# Side-chain swaps in a nanobody against a DUF3303 protein

The target was a DUF3303 domain-containing protein, possibly just one domain of it. Its binding site was mostly helical and rich in aromatic residues and methionines, with several acidic side chains among them.

Target sequence: MSLMDALFYWLQMKWVSSAHPDDEAARETLLFFAQILSEDHGLTSFEVSSMDAGKVHVTYLKFDGSSRTVWFDREAVEQLNREMFGSPDNGNDDSDEAEEEETV

Starting nanobody (VHH): QVQLVESGGGMVQPGGSLRLSCAASGFTISSSLMSWVRRAPGKGPEWVSYIFPLFDYALYADSVKGRFTISRDNAKNTLYLQMNSLKPEDTALYYCAREESFRYGMMYWGQGTQVTVSS

This is the structural model for those sequences.
């Protein structure tokens, strides 16, 4: 599993686990991807460093002390949580989309 | 080339069961976020289930929770959807999909398999 894929799945599980703090399996899955990042990719830390309307920035630190910042499409990170836990949109209407659910 | 071929659809009475299969080639399903998506007649796509790569964490839409089970056989590179207690509302064309969300927002899916639930 590539570093970028592992970071992305970790982000998705971070959103899922945050939205459902009583879901133990979600937290175990979050920790599983965190372990891939640390053990298979040698990251000593990784965290969401900033977000805006379009992007989620992740900063990570390698065992040699070097630091990198990458970004992901925010809609892509949040889509899974919206599709599984939000109400389906009424067709293609853009009003009352999952953004309200996202902010809660 | 990524290819997904769905099968196992058919006509079944309410309360019946079906198992859908999705044969994948050109990638390893165990390393991908996989989903089942359905399109009912005259409606847009509805995501019914996700399964995460490498770990057996699955998510289900409320409308199918407790009735449907997503799974995979990594040796056969095949995704499954076990559908139990089927209802007329489950009638749809069912697709498996590989979620490619961090690059171009592109999804790969097959041609679909029809499930019809009627008495």
């Amino acid at each position: 599993m590539s570093l970028m894929d592992a970071l992305f799945y970790w982000l998705q599980m971070k959103w899922v686990s945050s939205a459902h703090p009583d879901d133990e399996a979600a937290r175990e899955t979050l920790l599983f991807f965190a372990q891939i990042l640390s053990e298979d990719h040698g990251l000593t830390s990784f965290e969401v460093s900033s977000m805006d309307a379009g992007k989620v920035h992740v900063t990570y630190l390698k065992f040699d002390g070097s630091s990198r910042t990458v970004w992901f499409d925010r809609e892509a990170v949040e889509q899974l949580n919206r599709e599984m836990f939000g109400s389906p949109d009424n067709g293609n209407d853009d009003s009352d989309e999952a953004e309200e659910e996202e902010t809660v | 080339q990524v290819q997904l071929v769905e099968s196992g659809g058919g006509m079944v009475q309410p309360g019946g069961s079906l198992r859908l299969s999705c044969a994948a080639s050109g990638f390893t399903i165990s390393s991908s976020l996989m989903s089942w998506v359905r399109r009912a007649p005259g409606k847009g796509p509805e995501w019914v289930s996700y399964i995460f790569p490498l770990f057996d964490y699955a998510l289900y839409a409320d409308s199918v929770k407790g009735r449907f089970t997503i799974s995979r056989d990594n040796a056969k590179n095949t995704l499954y959807l076990q559908m139990n207690s089927l209802k007329p509302e489950d009638t749809a064309l069912y697709y498996c999909a590989r979620e490619e969300s961090f690059r171009y927002g592109m999804m790969y899916w097959g041609q679909g398999t029809q499930v019809t639930v009627s008495s």

Every structure and outcome here came from computational prediction, and none was measured at the bench. Numbering runs sequentially along each chain and follows no antibody scheme. Each round made one swap in the baseline, the best design up to that point.

## Round 1: leucine 59 to serine

Swapping leucine 59 to serine in CDR2 was predicted to weaken binding greatly. Leucine had rested against the target's Leu80, Met84 and Phe85, whereas the variant could not be placed reliably. A small, polar serine probably left that greasy patch uncovered.

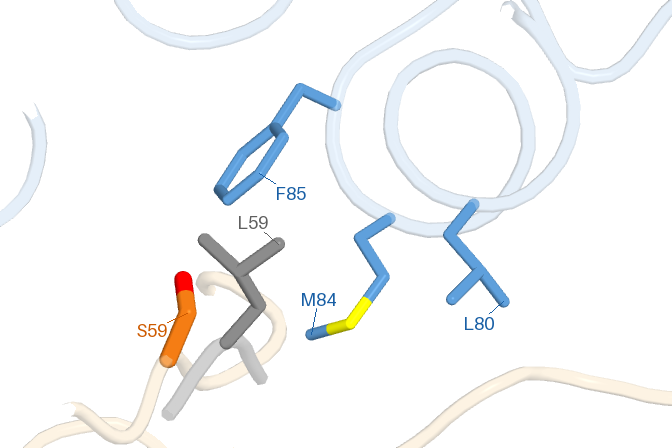
Leucine 59 (old side chain, gray) to serine (new, orange), with target Leu80, Met84 and Phe85 (blue). These views use one predicted model apiece and draw its polar contacts as dashes; a bond that most other predictions lack is treated as absent in the text.

## Round 2: proline 53 to alanine

Changing proline 53 to alanine, also in CDR2, underperformed in silico. The proline ring had met target Met1, Tyr9 and Phe33; with alanine, the binding arrangement was uncertain. The swap may have cost both ring contacts and loop rigidity.

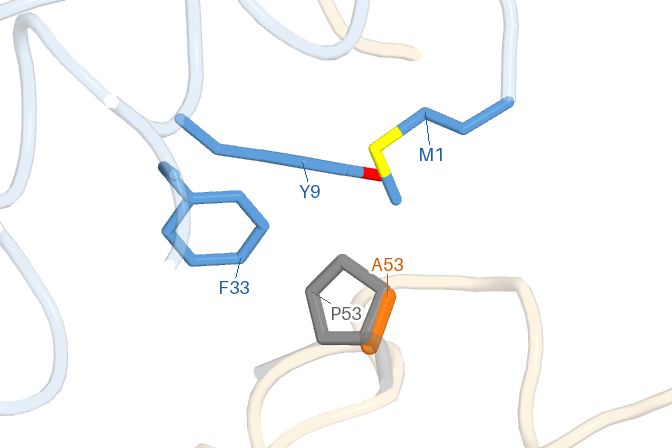
Proline 53 to alanine, with target Met1, Tyr9 and Phe33.

## Round 3: leucine 33 to tyrosine

In CDR1, leucine 33 to tyrosine was predicted to impair binding severely. Leucine had touched target Tyr9 and Leu80 and made a backbone hydrogen bond to Tyr9. No dependable complex emerged with tyrosine, whose ring was perhaps too large for the space.

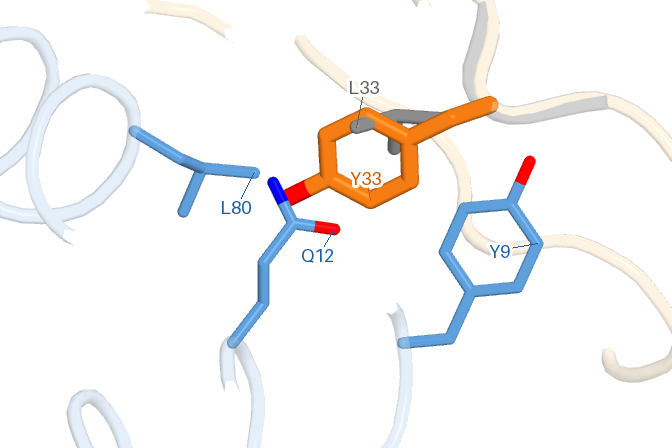
Leucine 33 to tyrosine, overlaid on the baseline pose, with target Tyr9, Gln12 and Leu80.

## Round 4: tyrosine 50 to leucine

The CDR2 swap of tyrosine 50 to leucine underperformed badly in silico. Tyrosine had lain against target Leu80 and Met84, and the variant's position was unresolved. Since leucine is also hydrophobic, the ring's reach or flat shape may have mattered.

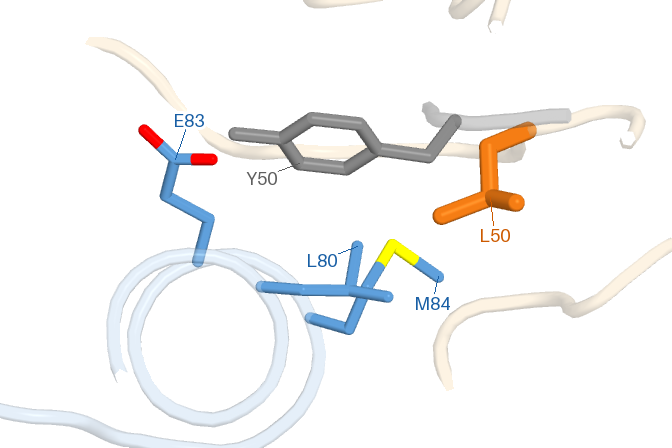
Tyrosine 50 to leucine, with target Leu80, Glu83 and Met84.

## Round 5: proline 53 to aspartate

Predicted binding weakened sharply on changing proline 53 to aspartate. The variant lacked a trustworthy pose. Keeping proline's place against target Met1, Tyr9 and Phe33 would presumably have meant stripping water from a charged group, which is costly.

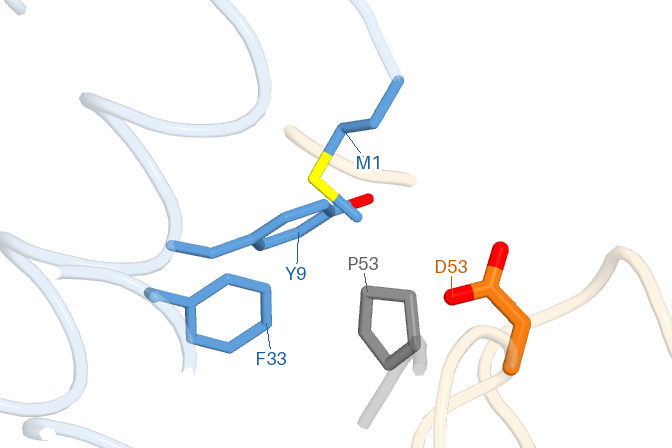
Proline 53 to aspartate, with target Met1, Tyr9 and Phe33.

## Round 6: leucine 33 to valine

Shortening leucine 33 to valine was predicted to impair binding. Valine still touched target Tyr9 but lost the backbone hydrogen bond and the contact with Leu80, while binder Phe55 parted from target Glu28. Together with the tyrosine result, this suggested that leucine's intermediate size suited the position.

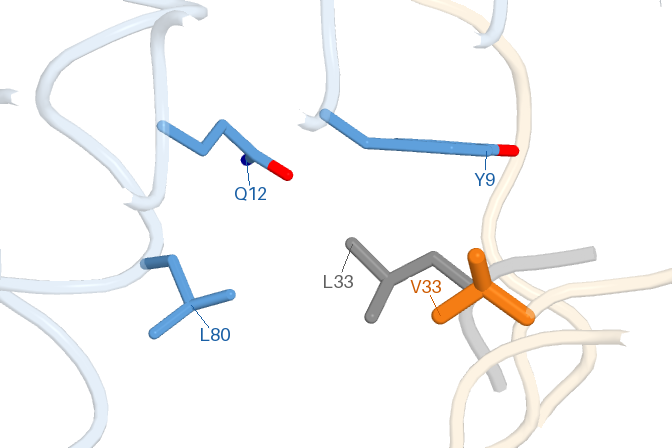
Leucine 33 to valine, with target Tyr9, Gln12 and Leu80.

## Round 7: proline 53 to valine

Proline 53 to valine underperformed by a wide margin in silico. No reliable pose showed whether valine could reach target Met1, Tyr9 and Phe33. A nonpolar side chain of similar size apparently could not stand in for the ring.

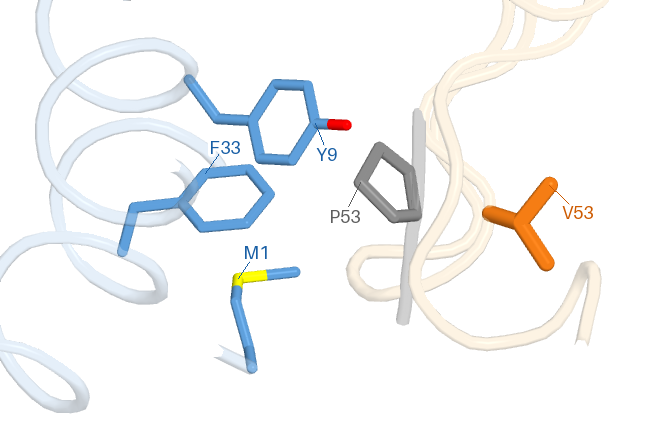
Proline 53 to valine, overlaid on the baseline pose, with target Met1, Tyr9 and Phe33.

## Round 8: proline 53 to leucine

Taking proline 53 to leucine was predicted to weaken binding substantially. The complex was again poorly defined. Leucine may have crowded proline's neighbours on the target, Met1, Tyr9 and Phe33, while also loosening the loop.

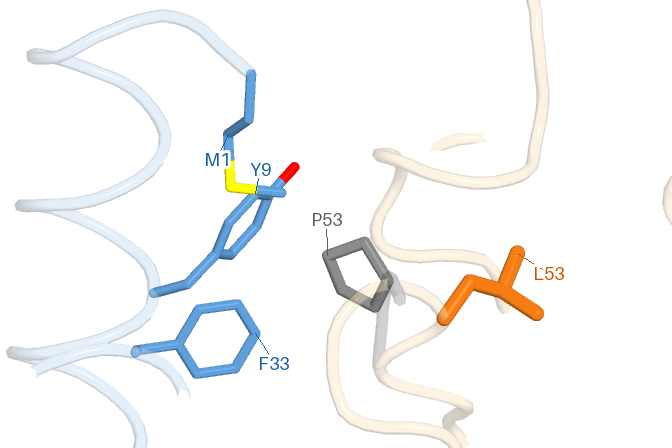
Proline 53 to leucine, overlaid on the baseline pose, with target Met1, Tyr9 and Phe33.

## Round 9: tyrosine 57 to phenylalanine

Tyrosine 57 to phenylalanine, in CDR2, outperformed the baseline in silico and was carried forward. Tyrosine had contacted target Met13, Val16, Ala25, Ala26 and Thr29 and hydrogen-bonded to Asp23. Without the hydroxyl, the ring lay against target Glu28, Thr29 and Phe32 in a shifted pose.

Binder Tyr50 gained a hydrogen bond to target Glu83, and binder Phe52 and Leu59 reached target Thr29 and Met13, respectively. In exchange, binder Leu33, Phe52 and Leu54 lost their respective contacts with target Leu80, Gln12 and Phe32. The hydroxyl seemed dispensable, though so broad a rearrangement obscured the source of the gain.

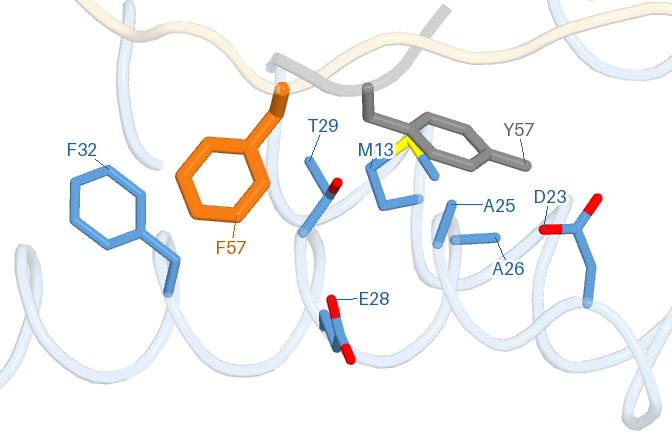
Tyrosine 57 to phenylalanine, with target Met13, Asp23, Ala25, Ala26, Glu28, Thr29 and Phe32.

## Round 10: tyrosine 50 to glutamate

On the new baseline, tyrosine 50 to glutamate was predicted to impair binding heavily. Tyrosine had covered target Leu80 and Met84 and bonded to Glu83; the variant found no convincing placement. A carboxylate probably suited the nonpolar pair poorly and may have repelled Glu83.

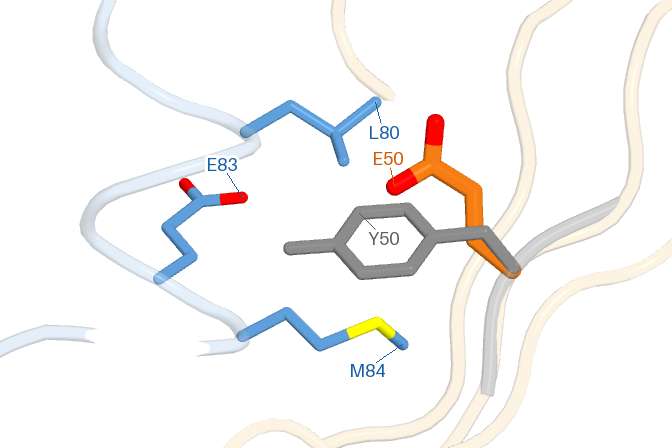
Tyrosine 50 to glutamate, overlaid on the baseline pose, with target Leu80, Glu83 and Met84.

## Round 11: serine 101 to tyrosine

In CDR3, serine 101 to tyrosine left predicted binding about the same, so serine stayed. Serine had only grazed target Phe8 and Tyr9, whereas tyrosine leaned on Phe8 and hydrogen-bonded to Asp5. As the pose moved, binder Leu59 gained target Leu80, but binder Phe102 lost target Met4, Asp5 and Phe8. Gains and losses plausibly cancelled.

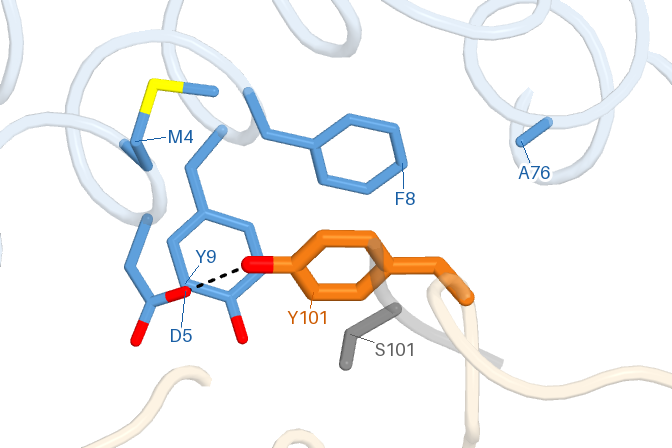
Serine 101 to tyrosine, with target Met4, Asp5, Phe8, Tyr9 and Ala76.

## Round 12: proline 53 to tyrosine

Enlarging proline 53 to tyrosine underperformed severely in silico. Proline had sat against target Met1 and Tyr9 in this baseline, and the variant had no well-defined pose. Like the other replacements here, tyrosine probably lacked proline's compact fit and backbone restraint.

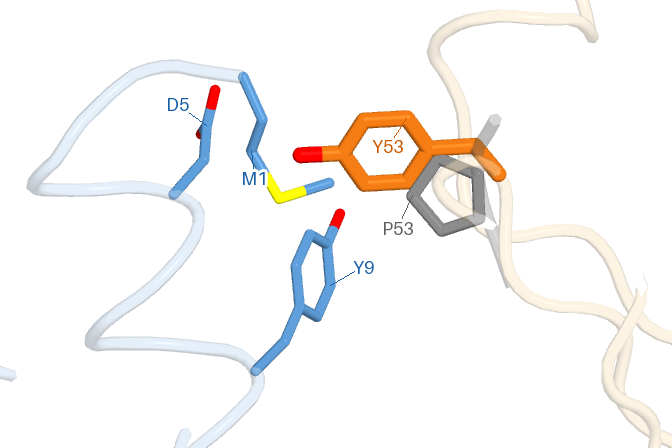
Proline 53 to tyrosine, overlaid on the baseline pose, with target Met1, Asp5 and Tyr9.

## Round 13: tyrosine 50 to isoleucine

Much weaker binding was predicted for tyrosine 50 to isoleucine. Its placement was uncertain, but isoleucine could offer neither a hydroxyl to target Glu83 nor a flat face to Leu80 and Met84. All three replacements thus pointed to a preference for tyrosine.

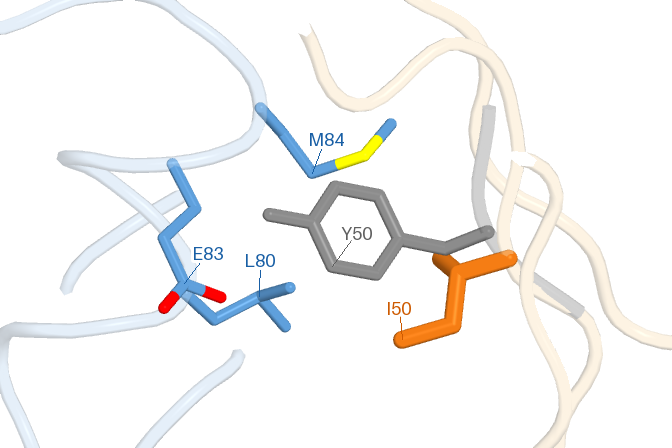
Tyrosine 50 to isoleucine, with target Leu80, Glu83 and Met84.

## Round 14: arginine 103 to lysine

Arginine 103 to lysine, in CDR3, roughly matched the baseline in silico and was not kept. Arginine had formed a hydrogen bond to target Ser2 and a salt bridge with Asp5, while lysine held no consistent contact. Those polar links may have added little, as is common where water competes for them.

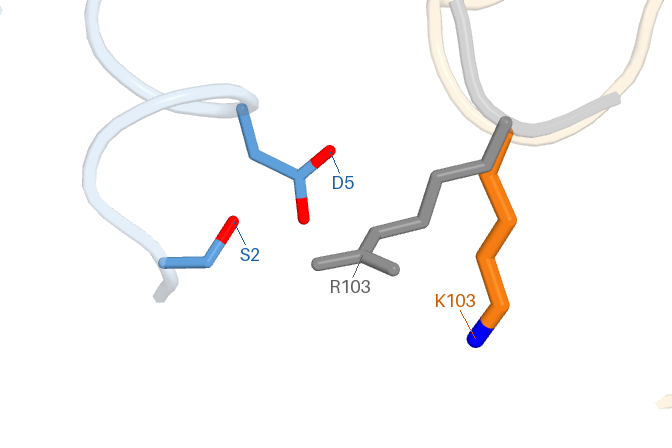
Arginine 103 to lysine, with target Ser2 and Asp5.

## Round 15: phenylalanine 55 to threonine

Swapping phenylalanine 55 to threonine in CDR2 was predicted to strengthen binding, and it joined Phe57 in the baseline. Phenylalanine had touched target Phe32 and Ile36; threonine kept only Phe32.

The pose shifted, restoring contacts of binder Leu33, Phe52 and Pro53 with target Leu80, Gln12 and Phe33, respectively. Binder Tyr50 lost its hydrogen bond to target Glu83, and binder Phe52 left target Tyr9 and Thr29. The smaller residue may have let its neighbours settle more favorably.

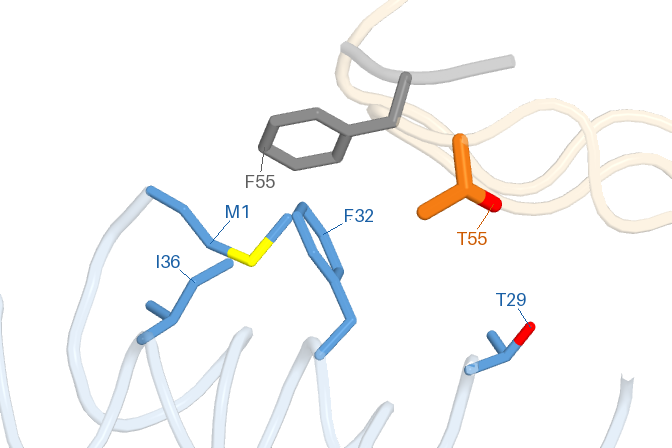
Phenylalanine 55 to threonine, with target Met1, Thr29, Phe32 and Ile36.

## Round 16: phenylalanine 102 to proline

The CDR3 swap of phenylalanine 102 to proline was predicted to improve binding and was retained. In this baseline, phenylalanine had contacted target Met4 and Phe72. Proline kept both and added Phe8, perhaps because its compact ring fitted more closely or steadied the loop.

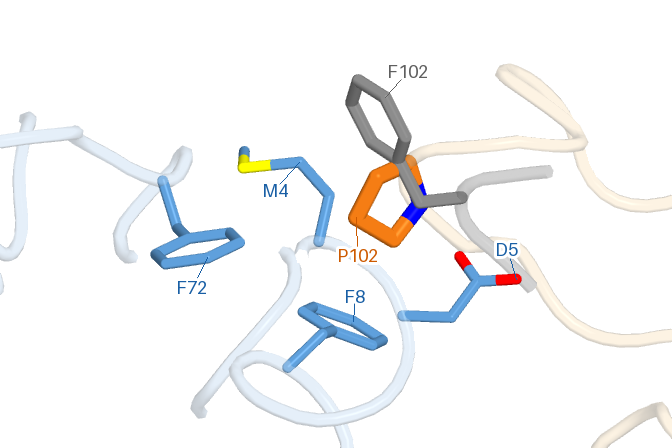
Phenylalanine 102 to proline, with target Met4, Asp5, Phe8 and Phe72.

## The design with Thr55, Phe57 and Pro102

The best design combined tyrosine 57 to phenylalanine, phenylalanine 55 to threonine and phenylalanine 102 to proline. It far outperformed the start in silico, and its interface was modelled with confidence.

Final sequence: QVQLVESGGGMVQPGGSLRLSCAASGFTISSSLMSWVRRAPGKGPEWVSYIFPLTDFALYADSVKGRFTISRDNAKNTLYLQMNSLKPEDTALYYCAREESPRYGMMYWGQGTQVTVSS

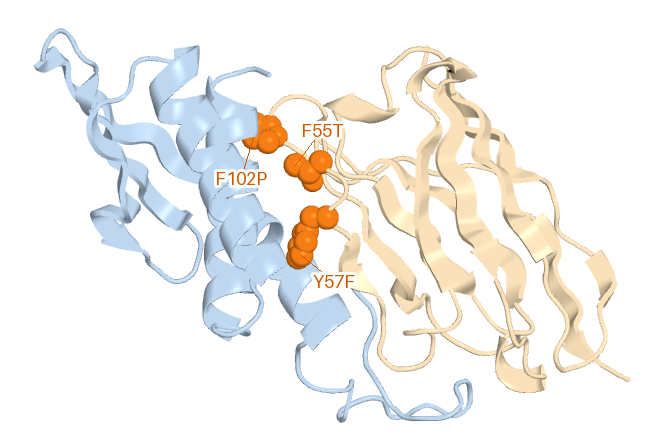
The whole final complex, with the target pale blue, the binder pale orange and the changed side chains Thr55, Phe57 and Pro102 as orange spheres.

## What this target wanted from a binder

The predictions favored a closely fitted, largely nonpolar interface. It rested on binder Leu33 against target Tyr9 and Leu80, binder Tyr50 and Leu59 over the target's Leu80 and Met84 patch, and binder Pro53 against target Met1, Tyr9 and Phe33. Binder Phe52 also made broad contact but was never varied.

They also favored phenylalanine at binder position 57, which ended up back beside target Met13, Val16, Ala25, Ala26 and Thr29, along with a small threonine at 55 and a compact proline at 102. Positions 101 and 103 each tolerated the one swap tried.

The computed results argued against replacing Pro53, trading Tyr50 for an aliphatic or acidic residue, enlarging or shortening Leu33, or making position 59 small and polar. Overall, they appeared to favor shape fit over any single hydrogen bond or salt bridge.